Target, an HU family DNA-binding protein from Peptoniphilus: MDREIIGSNELKKKMQEIIYNQTNIEITSGEAEEIIKEFTGFIKAETYKGNEVLINNFCKFLIKKYKNPKVEGYYDNPVAVFSKNYFRERG

Starting antibody Fv: VH: EVQLQESGPSLVKPSQTLSLTCSVTGDSITSHHRNWIRKFPGNKLEYMGYIFEEENTHYNPSLESRISITRDTSKNQYYLQLNSVTTEDTATYFCARNEAGLGIGYWGQGTTLTVSS VL: QAVVTQESALTTSPGETVTLTCRSSTGAVTTNNFANWVQEKPDHLFTGLIGGTSNRFPGVPARFSGSLIGDKAALTITGAQTEDEAIYFCALKYNTVWVFGGGTKLTVL

Predicted starting complex, target first:
Amino acid sequence: MDREIIGSNELKKKMQEIIYNQTNIEITSGEAEEIIKEFTGFIKAETYKGNEVLINNFCKFLIKKYKNPKVEGYYDNPVAVFSKNYFRERG
Amino acid sequence: EVQLQESGPSLVKPSQTLSLTCSVTGDSITSHHRNWIRKFPGNKLEYMGYIFEEENTHYNPSLESRISITRDTSKNQYYLQLNSVTTEDTATYFCARNEAGLGIGYWGQGTTLTVSS
Amino acid sequence: QAVVTQESALTTSPGETVTLTCRSSTGAVTTNNFANWVQEKPDHLFTGLIGGTSNRFPGVPARFSGSLIGDKAALTITGAQTEDEAIYFCALKYNTVWVFGGGTKLTVL
Repeated sequence: MDREIIGSNELKKKMQEIIYNQTNIEITSGEAEEIIKEFTGFIKAETYKGNEVLINNFCKFLIKKYKNPKVEGYYDNPVAVFSKNYFRERG
Repeated sequence: EVQLQESGPSLVKPSQTLSLTCSVTGDSITSHHRNWIRKFPGNKLEYMGYIFEEENTHYNPSLESRISITRDTSKNQYYLQLNSVTTEDTATYFCARNEAGLGIGYWGQGTTLTVSS
Repeated sequence: QAVVTQESALTTSPGETVTLTCRSSTGAVTTNNFANWVQEKPDHLFTGLIGGTSNRFPGVPARFSGSLIGDKAALTITGAQTEDEAIYFCALKYNTVWVFGGGTKLTVL
């Protein structure tokens, strides 16, 4: 079974579909791209502050500090921790 | 001022492909969802699907194996193709445009297509 | 697939108020179904009247109004006119797909 990669073009089309389903509004692909960028940008910005972003039944996003085994100090690593309820349907 | 006009053959034989054109004046087909809808004998309407910018299409699941909606923005036209037709595909076919937030606001005049041997 | 149900026929008189209804087999009709009302006159002349449950499309006379009444979408014609004699279809949106009712034949006499 071949693995398919869902890229930015498909994500934009899916966002357009989601908004149309929920609002009957026909947003452009550019607007969909901005919505995705702003949403993921919020997640990134909060993790840079040291906060955790939890999306219920999906994932928790955070930056963890790891000790560098070769040099004195730490490095930051972005981490996604999938929910134990990941396989439940939305909501 | 927005006008939609369907065109194409009035008769198609079973197992062939139905092909129809919607010609649009008064706005650009690059905006709004562009729909195809058909009316069967007996007042039964069926929504077939839409095309939107970047050729983004969505089809009624009942037709998904046989339907294709395409467009040519240089001609301001969009198209319906329905494969493997049977007499049950006999209907009047309409193109239609959405009004954002509301639904299907503008309808063409329709073109009647008969599927018969 | 969902089934959308309408009265098959209704009769009214000029000047009267009449209400057509539109029911969903999946449950109560809500604003998330964006109910549409479409008028068909002879020779396949379709005119959109109401969309988004309660909003008139441009150019539609004010006597046409849309609402939710109980579990149904409704089209009300306040002060029916003889030219309102037509078939009226409702359509309900389920995700990206519209499902039409069977139409109500309105007679005005």

Binder residues carry H: or L: for the heavy or light chain, and target residues have no prefix. Numbering runs sequentially along each chain. Nothing here is measured in a lab: structures and outcomes alike are computed predictions.

The site runs from a helical stretch, Lys13 to Thr23, through a loop, Asn24 to Thr28, to Ser29 in the next helix. At the start, H:His33 lies against Tyr20 and Glu26, and H:Asn98 hydrogen-bonds to both. CDR-H2 reaches Lys13, Gln16 and Ser29, the CDR-H3 backbone bonds to Asn24, and the light chain covers Tyr20 through Asn24. Each round mutates the baseline, the best design so far.

In round 1, H:E53Y + H:N56W has far lower predicted affinity than the baseline. H:Glu53 normally hydrogen-bonds to Gln16 and Ser29, while H:Asn56 rests against Lys13. The variant cannot be placed reliably, so it is only an inference that bulky aromatics suit this polar edge poorly.

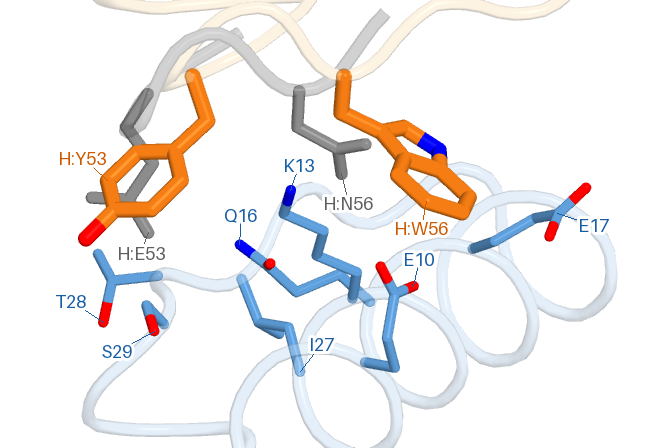
H:E53Y + H:N56W near Lys13, Gln16 and Ser29, with old side chains gray, new ones orange and target residues blue. In every panel, a dashed line is a polar contact in that particular model; a bond that most other predictions lack is treated as absent in the text.

According to the structural model, round 2's H:G103F + L:F34M decreases binding. H:Gly103 only grazes Asn24, whereas the L:Phe34 ring covers Gln22, Thr23 and Asn24. Replacing glycine could crowd CDR-H3, but no dependable pose emerges to show either new side chain's contacts. The starting design stays.

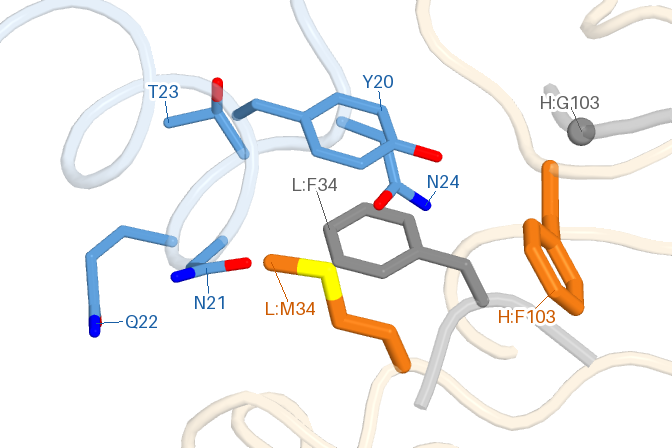
H:G103F + L:F34M beside the target stretch from Tyr20 to Asn24.

In round 3, predicted binding after H:H33I + H:A100N is stronger. H:Ile33 keeps the histidine's packing against Tyr20 and Glu26 and its backbone bond to Glu26. Where H:Ala100 hardly reaches the target, asparagine lies against Glu26 and hydrogen-bonds to its backbone. Elsewhere, H:Phe52 gains contact with Gln16 and H:Asn56 bonds to the Lys13 backbone, while H:Glu53 loses its Gln16 bond. The new amide plausibly secures the target loop, though neither mutation is tested alone. This variant becomes the baseline.

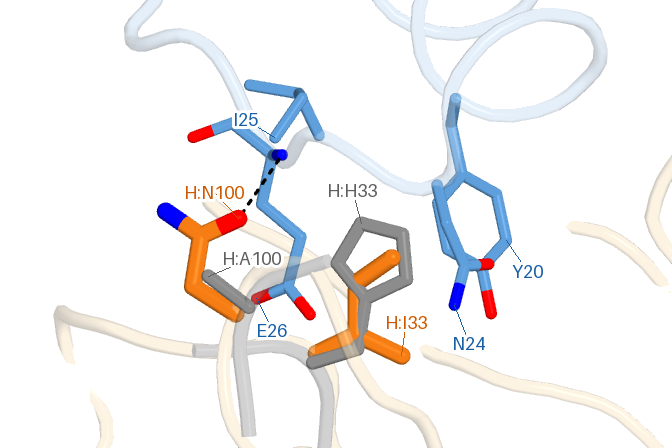
H:H33I + H:A100N with Tyr20, Asn24, Ile25 and Glu26.

Swap in H:E53H + H:N100V for round 4, and the design ends up a much weaker binder in the prediction. The baseline's H:Glu53 and H:Asn100 bond to the backbone of Ser29 and Glu26, respectively. Valine's side chain cannot hydrogen-bond, and histidine differs from glutamate in shape and charge, but the variant's pose is too uncertain to confirm either loss.

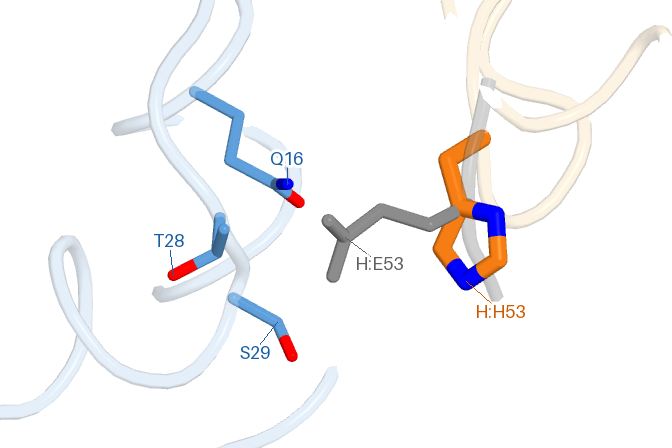
H:E53H beside Gln16, Thr28 and Ser29.

H:N98G + L:F34L, applied in round 5, yields a far looser modelled binder. Glycine gives up the H:Asn98 hydrogen bonds to Tyr20 and Glu26, and leucine keeps Thr23 and Asn24 but misses Gln22. Tyr20 also loses its packing with L:Lys93 and its bond to L:Trp98, suggesting that the network around this tyrosine matters.

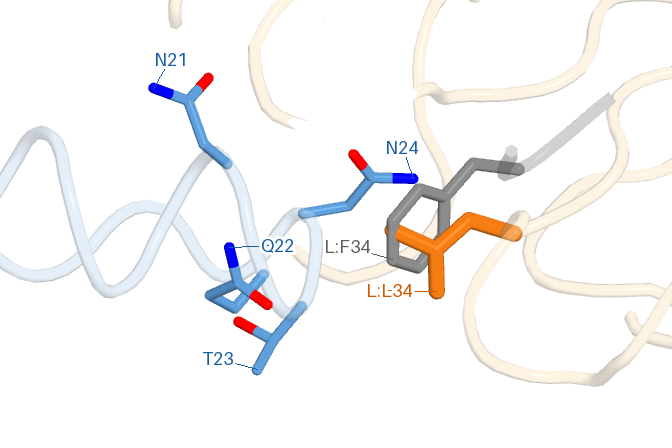
L:F34L with Asn21, Gln22, Thr23 and Asn24.

Computationally, the round 6 binder carrying H:F52L + L:K93Q compares unfavorably with the baseline. H:Phe52 spans Gln16, Glu26 and Ile27, whereas leucine reaches only Gln16. L:Gln93 still hydrogen-bonds to Tyr20 and Asn24 but lacks the lysine's packing against Tyr20, and the H:Leu102 backbone releases Asn24. Reduced surface coverage is a reasonable explanation.

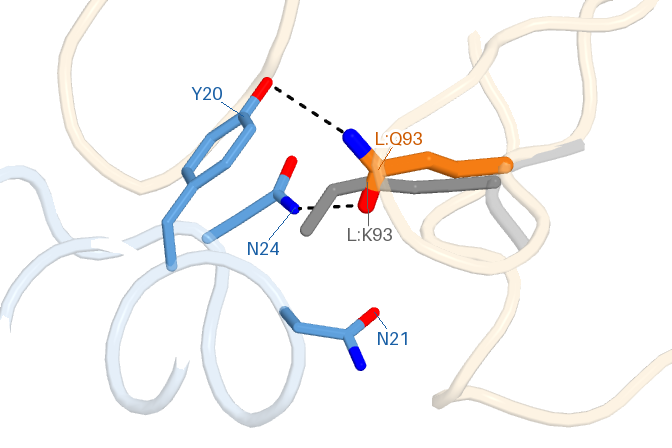
L:K93Q with Tyr20, Asn21 and Asn24.

For round 7's H:F52T + L:N95T, predicted affinity is far lower than the baseline's. Threonine is probably too small to span Gln16, Glu26 and Ile27 as H:Phe52 does, while L:Asn95 has only a glancing contact with Asn21 to lose. The missing ring is the likelier cause, although the variant has no trustworthy pose.

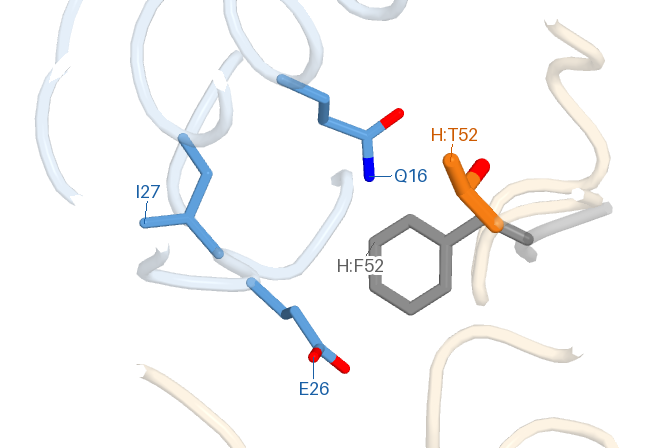
H:F52T laid onto the earlier design's pose, beside Gln16, Glu26 and Ile27.

In round 8, the model indicates that H:H58G + H:N100P sharply decreases binding. Glycine removes the H:His58 packing against Glu17. Proline, which has no side-chain amide and restricts the loop's shape, loses the bond to the Glu26 backbone and merely brushes Asn24 and Glu26. CDR-H2 also sheds packing against Lys13, Gln16 and Ser29, although H:Glu53 regains its Gln16 bond.

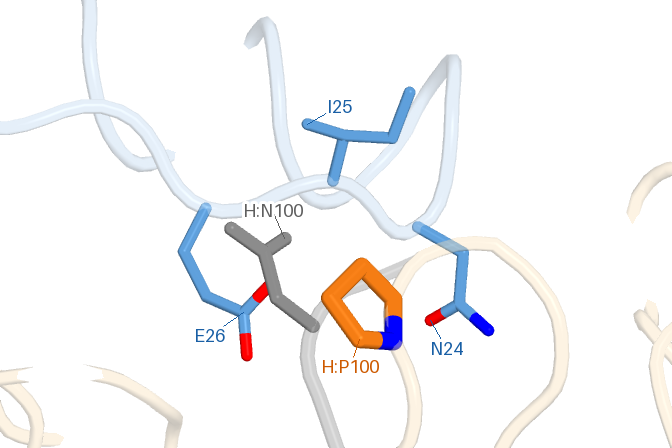
H:N100P next to Asn24, Ile25 and Glu26.

Binding after round 9's H:E53W + L:N32Y is predicted to be weaker. H:Glu53 sits against Thr28 and Ser29 and bonds to the Ser29 backbone, whereas tryptophan, for all its size, only skims Ile27 and Thr28. L:Tyr32 stays as marginal to Gln22 as the asparagine, and H:Asn56 loses a bond to Gln16. Bulk seems a poor substitute for a well-placed polar group.

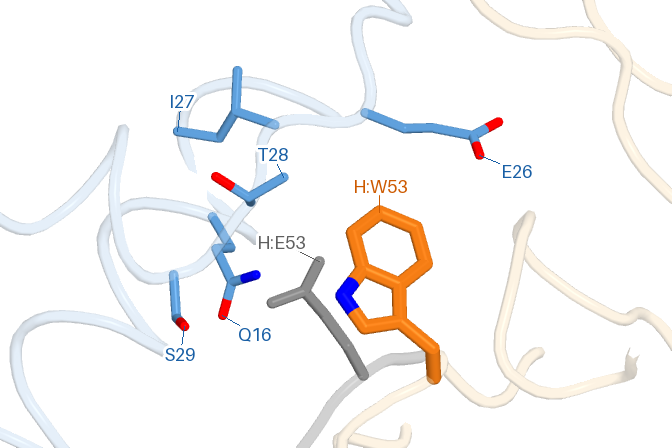
H:E53W with Gln16, Ile27, Thr28 and Ser29.

With H:I33Q + H:N100D swapped in for round 10, the expected result is a much weaker binder. H:Gln33 still lies against Tyr20 and Glu26 and adds a hydrogen bond to Tyr20, but loses its backbone bond to Glu26. H:Asp100 keeps the bond to the Glu26 backbone without the asparagine's packing. It also brings a negative charge near that glutamate, so repulsion may contribute.

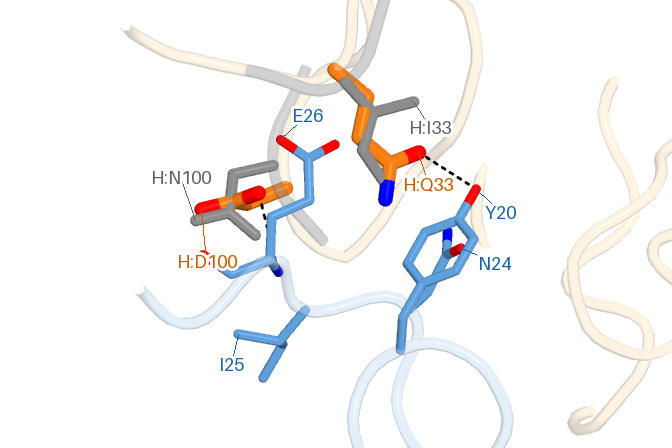
H:I33Q + H:N100D with Tyr20, Asn24 and Glu26.

Applying H:N100Y + L:F34Y in round 11 yields a far looser predicted binder. One tyrosine replaces the amide that holds the Glu26 backbone, and the other adds a hydroxyl to the ring covering Gln22 through Asn24. Crowding is possible at either position, but the model settles on no reliable arrangement.

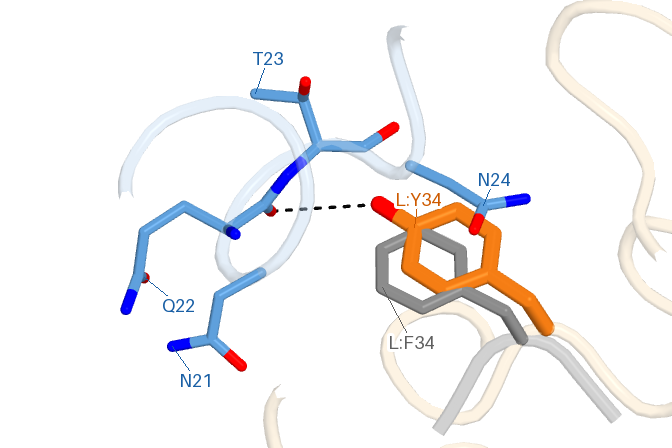
L:F34Y beside Gln22, Thr23 and Asn24.

In round 12, the design carrying H:I33V + L:N95H is computed to bind less well than the baseline. Valine keeps the isoleucine's contacts with Tyr20 and Glu26, and histidine, like asparagine, scarcely meets Asn21. L:Trp98 loses its bond to Tyr20, while H:Glu53 gains bonds to Gln16 and Ser29. These mixed changes do not clearly explain the decline.

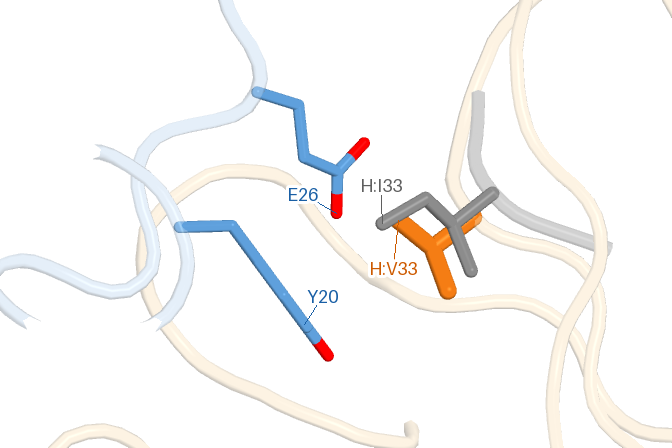
H:I33V with Tyr20 and Glu26.

Round 13's H:N100G + L:F34L has much lower modelled affinity than the baseline. Glycine loses the asparagine's hydrogen bond and packing at Glu26, and leucine retains only Asn24 from the phenylalanine's patch. The bond from L:Trp98 to Tyr20 also disappears. Contact thins on both chains, so the cost cannot be assigned to one mutation.

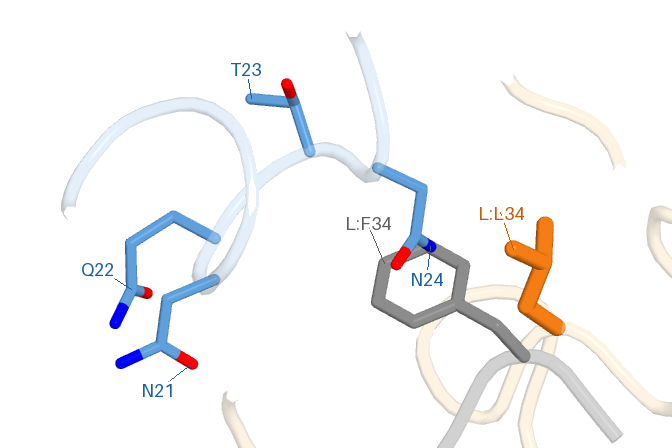
L:F34L alongside the target stretch from Asn21 to Asn24.

According to the model, H:I33G + H:N98S greatly decreases binding in round 14. H:Gly33 keeps the backbone bond to Glu26 but has no side chain to pack with, and H:Ser98 bonds to Glu26 but no longer to Tyr20. Both positions thus let go of Tyr20, and new contacts from H:Tyr50 to Glu26 and H:Phe52 to Thr28 apparently fail to compensate.

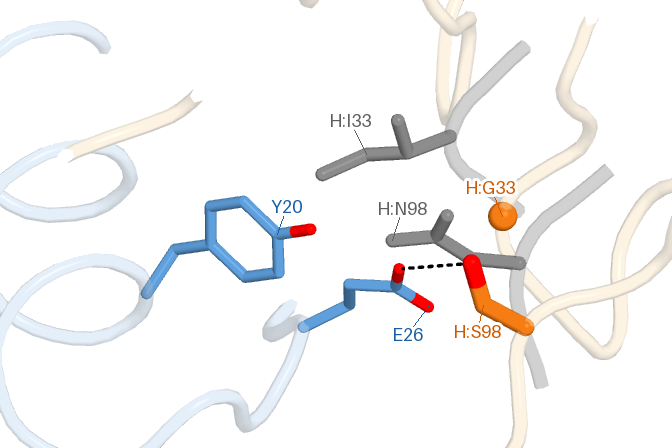
H:I33G + H:N98S with Tyr20 and Glu26.

In round 15, computed binding after H:Y50F + L:F34N is stronger. H:Phe50 rests against Tyr20 as the tyrosine does, so the hydroxyl looks dispensable. L:Asn34 keeps Asn24 and gives up Gln22 and Thr23. Meanwhile the L:Thr31 backbone gains a bond to Asn24, L:Asn95 settles against Asn21 and H:Asn98 against Glu26, though the bonds from H:Ile33 to Glu26 and H:Asn56 to Lys13 are lost. A compact polar residue may let the light chain reseat in a way leucine does not, but the gain belongs to the pair. Both mutations join the baseline.

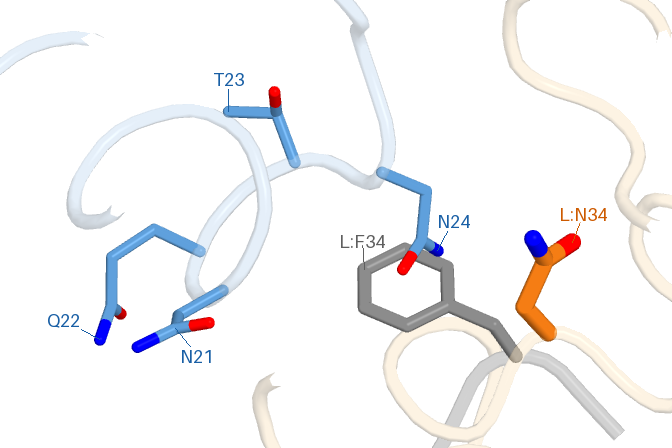
L:F34N with Asn21, Gln22, Thr23 and Asn24.

Swap in H:E53Q + H:E54N for round 16, and predicted binding ends up much weaker. H:Glu53 contacts Thr28 and bonds to the Ser29 backbone, while H:Glu54 lies at the fringe of Lys13 and Ser29. The neutral amides give no dependable pose. Negative charge may matter here, since carboxylates suit both a nearby lysine and the exposed backbone NH groups at the start of a helix.

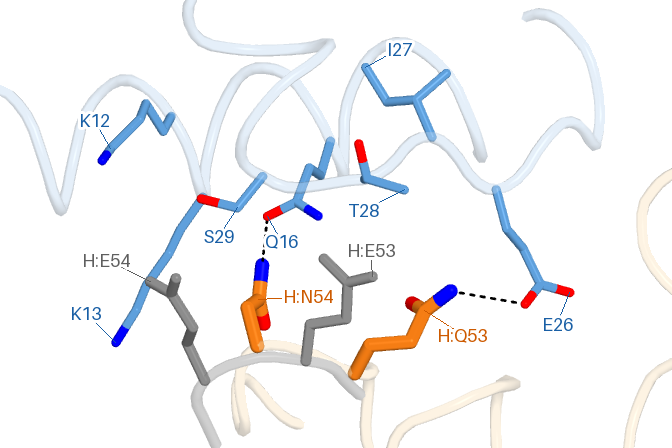
H:E53Q + H:E54N with Lys13, Gln16, Thr28 and Ser29.

The best design is the round 15 variant, H:H33I + H:Y50F + H:A100N + L:F34N. It is predicted to bind far better than the start, with moderate confidence in the modelled interface.

Final sequence: VH: EVQLQESGPSLVKPSQTLSLTCSVTGDSITSHIRNWIRKFPGNKLEYMGFIFEEENTHYNPSLESRISITRDTSKNQYYLQLNSVTTEDTATYFCARNENGLGIGYWGQGTTLTVSS VL: QAVVTQESALTTSPGETVTLTCRSSTGAVTTNNNANWVQEKPDHLFTGLIGGTSNRFPGVPARFSGSLIGDKAALTITGAQTEDEAIYFCALKYNTVWVFGGGTKLTVL

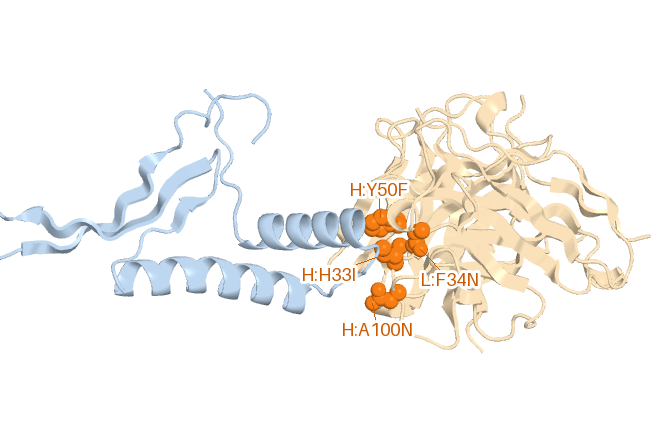
The whole final complex, with the target pale blue, the binder pale orange and side chains that differ from the start as orange spheres.

The predictions favor a binder that encloses Tyr20 and hydrogen-bonds along the target from Asn24 to Ser29. Because mutations come in pairs, each positional preference is an inference. Around Tyr20 and Glu26, the favored arrangement combines hydrophobic packing from H:Ile33, H:Phe50 and H:Phe52 with neutral amides at H:Asn98 and H:Asn100. On the light chain, it uses the long side chain of L:Lys93 across Tyr20 and Asn24, and the compact, polar L:Asn34 beside Asn24. Near Ser29, it keeps the acidic H:Glu53 and its neighbor H:Glu54.

The predictions argue against shrinking H:Ile33, H:Phe52 or H:Asn98, neutralizing the acidic pair, or putting an aromatic in place of H:Glu53. They also disfavor replacing H:Asn100 with an acid, a bulky ring or a residue whose side chain cannot hydrogen-bond to the Glu26 backbone.